# Designing a minibinder for a phage N-6-adenine-methyltransferase

Target, phage N-6-adenine-methyltransferase: MKNPEIMFSSKTDEWSTPQSFFDKLNAEFDFNLDAAATDENHKCSRYFTAKEDGLTQNWGGCRVFCNPPYSQIEKWAAKAFFETKQDNTLVVLLIPARTDTKYFHNYIAGRAEIRFIKGRLKFGNSKNSAPFPSMVVIFRGPYA

Starting binder: LLEEYFDARDAHQALVKALSKEEQVKSPEFKRVSSRHFDLFIEVNTHPDFDEAEFKREERRRRQ

Modelled complex:
């Protein structure tokens, strides 16, 4: 498939993070913003949906959890890097473990902490494990 | 390009200071200015001639 936007444009909100996996991250990071959520599936009391569009929003001063639309990972990785130039800003991104992409080398490699997840996650709207391995990418701004 | 980026950043930061978080979410002007700042950030950061030392020198020069 050469057009991932068709595959992910309306369905990326349905790849919800498993709650038990989120709870482990949240115990460490104490998130207060979910940057790419829905009204039906958000991990924080404060969250942005496609209506607000988290790419246009200020994440400064927040501890952000982000499981973005996978058709747009390049923009969301860039946004995480961009927003963590602000003081007291932390972004934890949950994305497929793809190390051969421009966005990995532009925004992640040598710039963020990476944790590769053993095995495959079962996202909340699927009976099966995801068709891709996952990584957690941690961007820390000054004083974060 | 770099001058244009920092002009956009300054405009964005001014709105961050002037607007509450709720006002920022609802403001079409905030979205436009925020998007412009972000788009220019991408362009600068991916430019083949990007010079981090020059970027930081210009950032320091503009600090208010």

All structures and effects on binding here are computed predictions, not measurements.

## Along the binder's third helix

Q: In helix 3, binder S34 hydrogen-bonds to the backbone of target T56, and binder N45 grazes target F81. What is the predicted effect of S34N with N45Q on binding?

A: Negative. N34 bonds to the backbones of target T56 and Q57, Q45 rests against target Y107, and binder E52 gains a salt bridge with target R111. These added contacts don't explain the decline, and the starting design remains the running best.

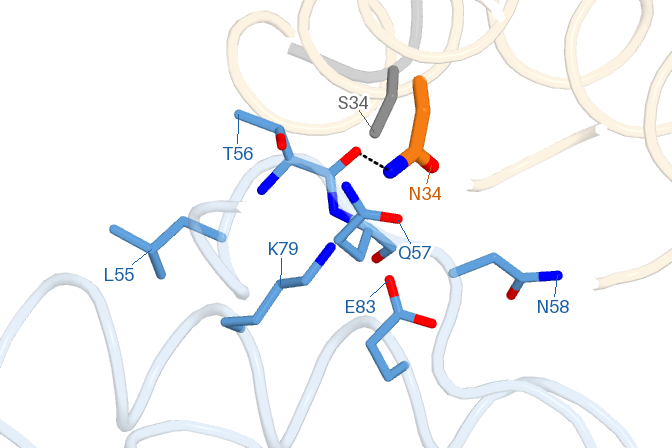
S34N near target T56 and Q57, with the old side chain gray, the new one orange and target residues blue. Dashes in these pictures mark polar contacts in a single prediction; the text goes by what most predictions agree on, which may be fewer bonds.

Q: Binder F38 lies against target A78, K79 and F82, one helical turn from S34. Should a design with S34R and F38L bind better or worse than the running best?

A: Far worse, by prediction, with no reliable placement on the target. Arginine may crowd the space beside T56, while leucine may cover less of the nonpolar patch.

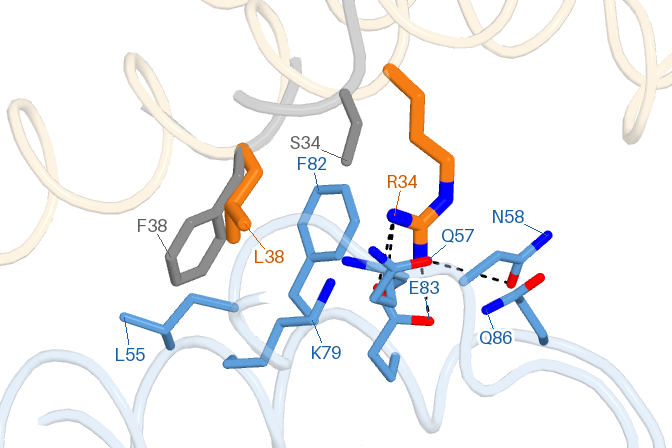
S34R and F38L near target L55, K79 and F82.

Q: Binder F41 touches target F81, F82 and K85. Is the interaction likely to be reinforced by F41Y and N45E?

A: No, it is likely undermined. Y41 keeps F81 and F82 but loses K85, and binder I42 leaves target A78. E45 hydrogen-bonds to target Y107 and pairs with target R111. Polar groups may give up too much hydration near these aromatic rings for the new bonds to pay off.

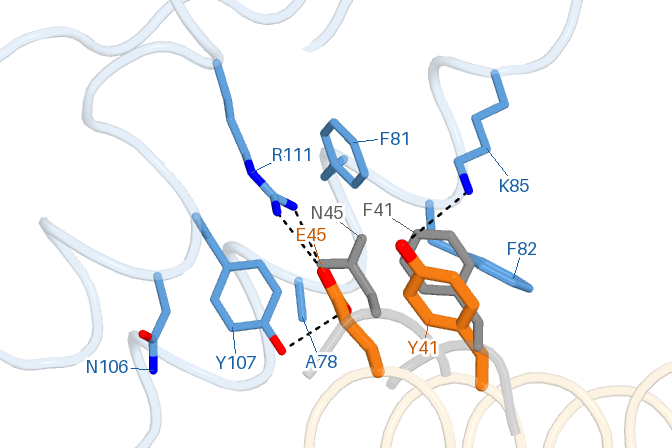
F41Y and N45E near target F81, F82, Y107 and R111.

Q: Return to binder S34, beside target T56, and binder F38, against target F82. How is binding expected to respond to S34H and F38W?

A: Very negatively. The binder finds no dependable position. Both side chains grow, so crowding between the two proteins is a plausible cause, though either substitution could be responsible.

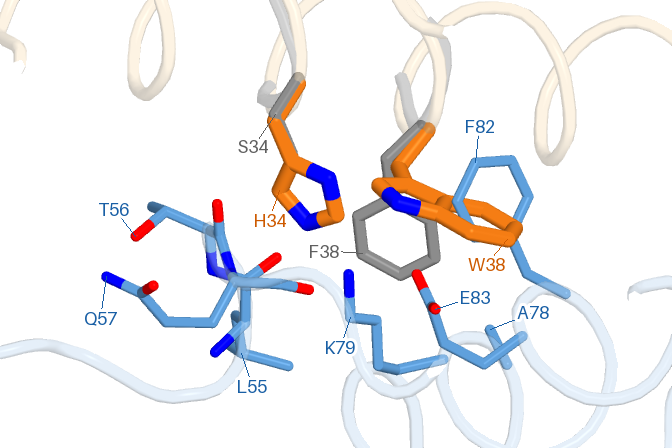
S34H and F38W laid onto the earlier design's pose, near target T56, K79 and F82.

Q: Binder F30 leans on target N58, while binder F41 meets target F81, F82 and K85. Would F30W with F41L bind better or worse?

A: Much worse, in the model. W30 hydrogen-bonds to the target's T56 backbone, but L41 keeps only F82, and binder H37 and F38 both lose that ring. The helix seems to shift, perhaps because leucine cannot span the aromatic pair.

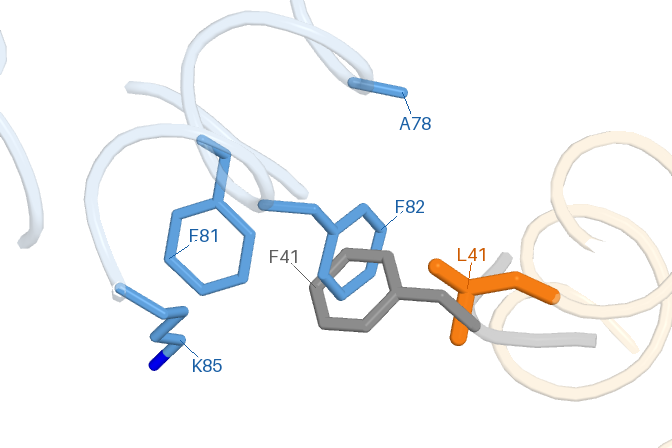
F41L near target F81, F82 and K85.

Q: At those same sites, is the interaction likely to be strengthened by F30L and F41K?

A: No, it is likely to weaken greatly, and no convincing complex emerges. Lysine would bring a positive charge beside nonpolar rings and the target's positive K85, although losing the ring at binder position 30 may also matter.

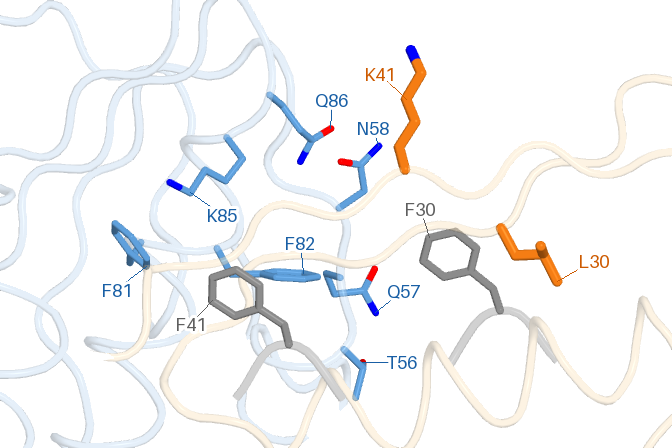
F30L and F41K laid onto the earlier design's pose, near target N58, F81, F82 and K85.

## The first two helices and position 45

Q: Binder H12, in helix 1, has no lasting target contact, and binder N45 only brushes target F81. What is the computed effect of H12Y and N45M?

A: Positive, so this design becomes the running best. Y12 hydrogen-bonds to target N58, and M45 settles against target F81 and Y107. Salt bridges join binder E52 to target R111 and binder E59 to target K85. Tyrosine's reach and methionine's nonpolar surface may both help.

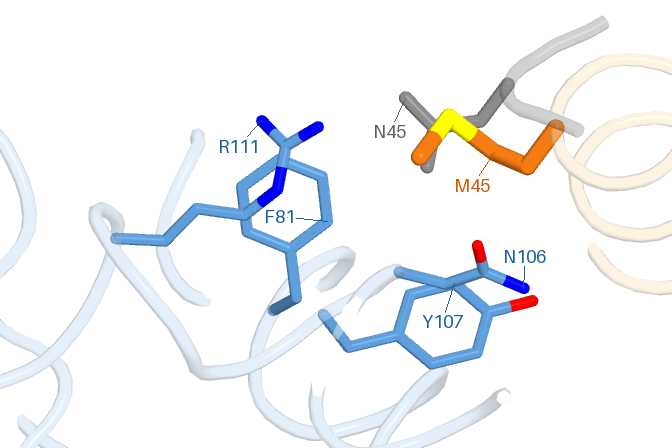
N45M near target F81 and Y107.

Q: Binder Q13 makes no consistent contact, and binder K21, in helix 2, skims target G60. Do Q13K and K21P give better or worse binding than the running best?

A: Predicted binding improves, and both substitutions carry forward. K13 still has no steady partner and P21 just brushes target R46, so the contacts explain little. Removing a positive charge near R46 might help.

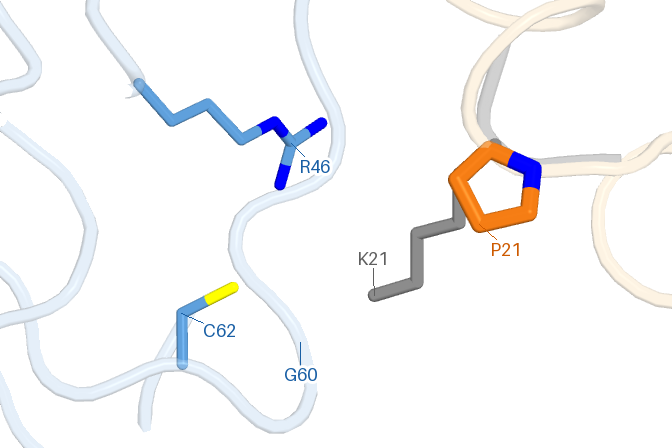
K21P near target R46 and G60.

## The face opposite target F82

Q: Binder S34 bonds to the target's T56 backbone, which binder S35 lightly touches. Is the interaction likely to be reinforced by S34G and S35P?

A: No, it is likely badly undermined, with no trustworthy binding arrangement. Glycine loosens helices and proline interrupts their backbone hydrogen bonds, so the pair probably disrupts helix 3.

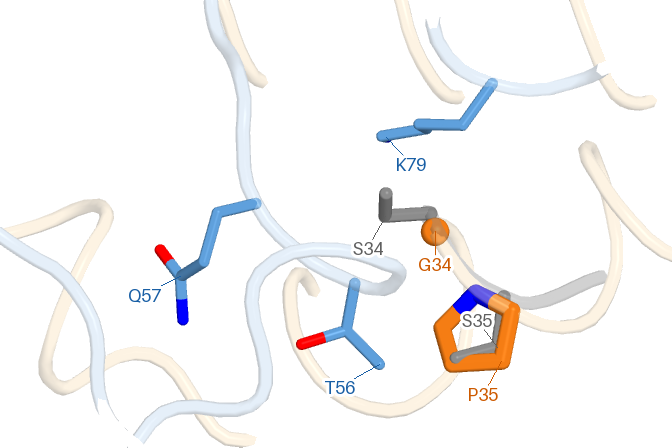
S34G and S35P laid onto the earlier design's pose, near target T56 and Q57.

Q: Binder Y12 bonds to target N58, and binder F38 covers target A78, K79 and F82. What effect is predicted for Y12F and F38I?

A: A strongly negative one. F12 lacks the hydroxyl for that bond. I38 meets target L55 and F82 but leaves A78 and K79, and binder M45 loses target F81. Every replacement of F38 so far accompanies a large drop, suggesting that phenylalanine fits closely, though none is tested alone.

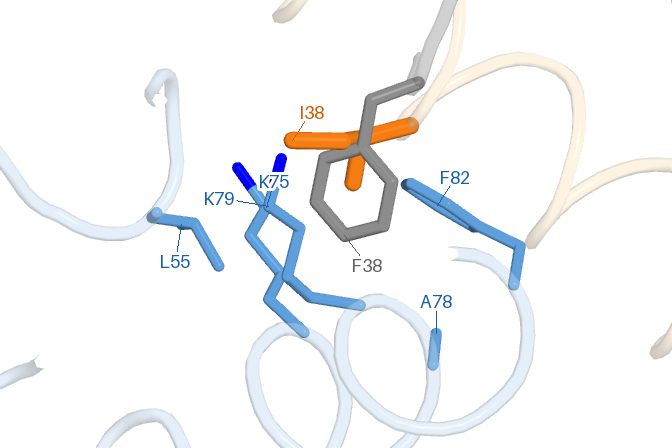
F38I near target L55, A78, K79 and F82.

Q: Binder H37 rests on target F82, and binder M45 on target F81 and Y107. Is a design with H37A and M45L the better or worse one to order?

A: Better, by prediction, and it is the new running best. A37 and L45 keep those partners. Binder Y5 and R9 now reach target F82, with R9 also bonding to its backbone. The small alanine may make room for helix 1, while leucine preserves the nonpolar contact.

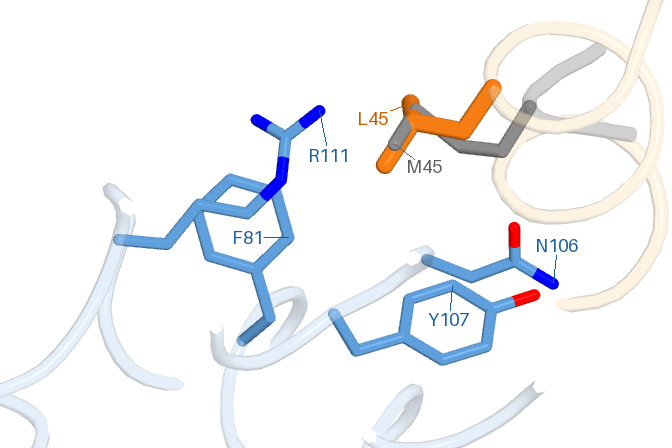
M45L near target F81 and Y107.

## Around the target's N58 loop and aromatic patch

Q: Binder V25 brushes target F48, E52 and Q57, while binder F30 lies against target Q57 and N58. Are V25N and F30Y likely to reinforce the interaction?

A: No, they likely weaken it. N25 only grazes Q57. Y30 bonds to the N58 backbone, but binder K31 and S34 lose target T56, and binder Y5 loses target F82. Accommodating the hydroxyl may displace these other contacts.

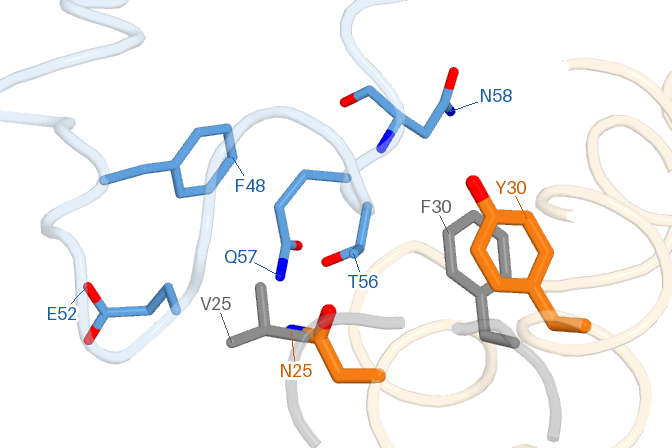
V25N and F30Y near target F48, Q57 and N58.

Q: Binder A37 touches target F82, and binder E52, in helix 4, pairs with target R111. What is the modelled effect of A37Y and E52Y?

A: Sharply negative. Y37 still touches F82, but binder Y5 and R9 lose it, and Y52 finds no stable partner. A bulky residue at 37 may shut out helix 1, and losing the salt bridge could add to the cost.

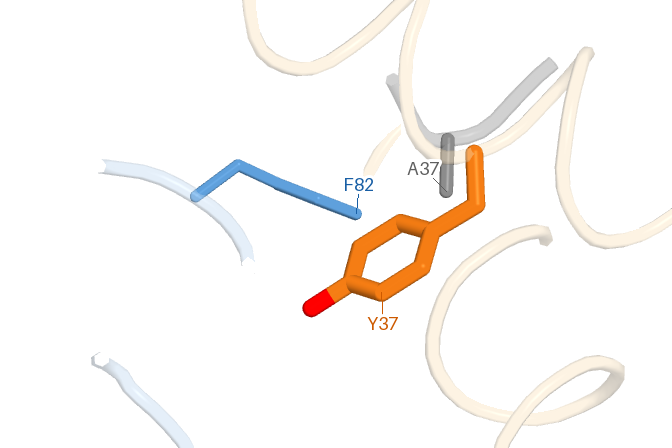
A37Y beside target F82.

Q: Binder S34 still bonds to target T56, and binder F50, in a loop, grazes target R111. Would S34A with F50Y bind better or worse?

A: Neither: predicted binding is about the same, and the running best stands. A34 only brushes target T56 and F82, and Y50 stays at the fringe of R111. Small size may therefore matter more at 34 than the hydrogen bond.

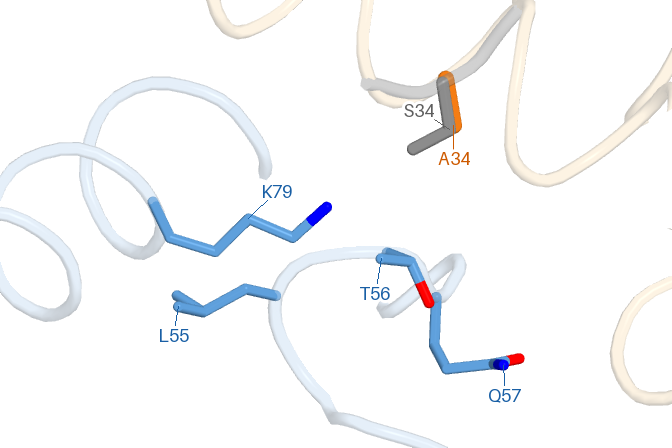
S34A near target T56 and Q57.

Q: Binder Y12 now bonds to target N58 and E83 and touches target F82, while binder F30 meets target Q57 and N58. Is the interaction likely to benefit from Y12F and F30Y?

A: No, it likely suffers. F12 touches target F82 and Q86 but loses its hydrogen bonds. Y30 again bonds to the N58 backbone as binder K31 loses target T56 and binder Y5 loses target F82. The hydroxyl seems more useful at 12 than at 30.

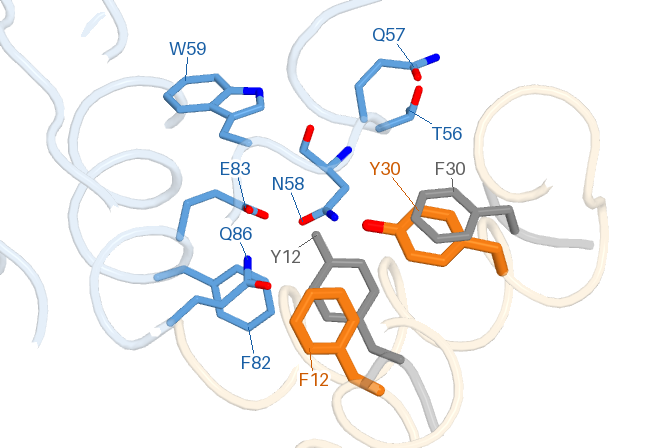
Y12F and F30Y near target N58, F82, E83 and Q86.

Q: Binder Q24, in helix 2, hydrogen-bonds to target N58, and binder F41 spans target F81 and F82. What effect on binding is expected from Q24L and F41I?

A: A large negative one. The binder docks differently, with L24 against target F116 and I41 against target P131 and F132. Losing a polar anchor and an aromatic contact together may destabilize the original arrangement.

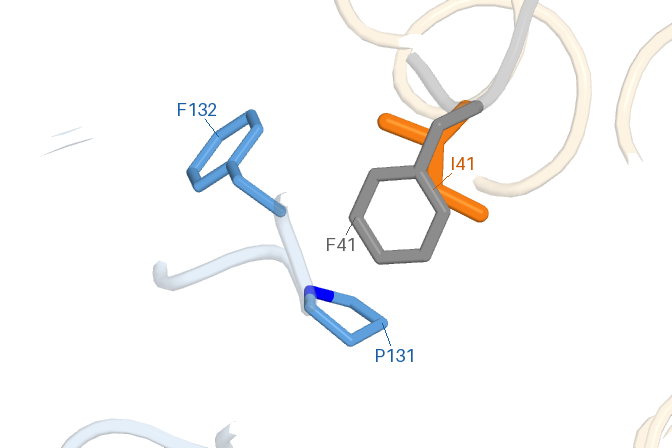
F41I near target P131 and F132, with the old binder laid onto the new pose.

## What the target wants

The best design overall carries H12Y, Q13K, K21P, H37A and N45L. It is predicted to bind far better than the starting design, with a confidently modelled interface.

Final binder: LLEEYFDARDAYKALVKALSPEEQVKSPEFKRVSSRAFDLFIEVLTHPDFDEAEFKREERRRRQ

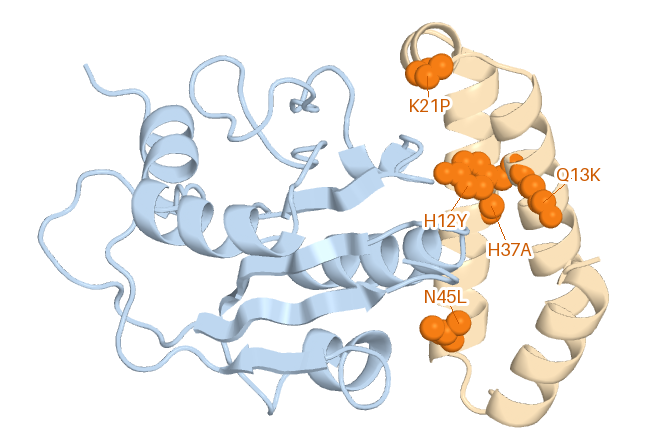
The final complex, with the target pale blue, the binder pale orange and side chains that differ from the start as orange spheres.

Substitutions come in pairs throughout, so individual preferences are inferences. The predictions favor a nonpolar stripe on binder helix 3, with F38, F41, I42 and L45 covering target A78, K79, F81, F82 and Y107. Position 45 appears to suit leucine or methionine. Small residues are favored at 34 and at 37, where alanine seems to let binder Y5 and R9 reach target F82.

Around target N58, the predictions favor hydrogen bonds from binder Y12 and Q24, with phenylalanine at 30. At the other edge, binder E52 and E59 complement target R111 and K85. The models argue against replacing F38 or F41, enlarging 34 or 37, adding a hydroxyl at 30, or placing glycine and proline together within helix 3.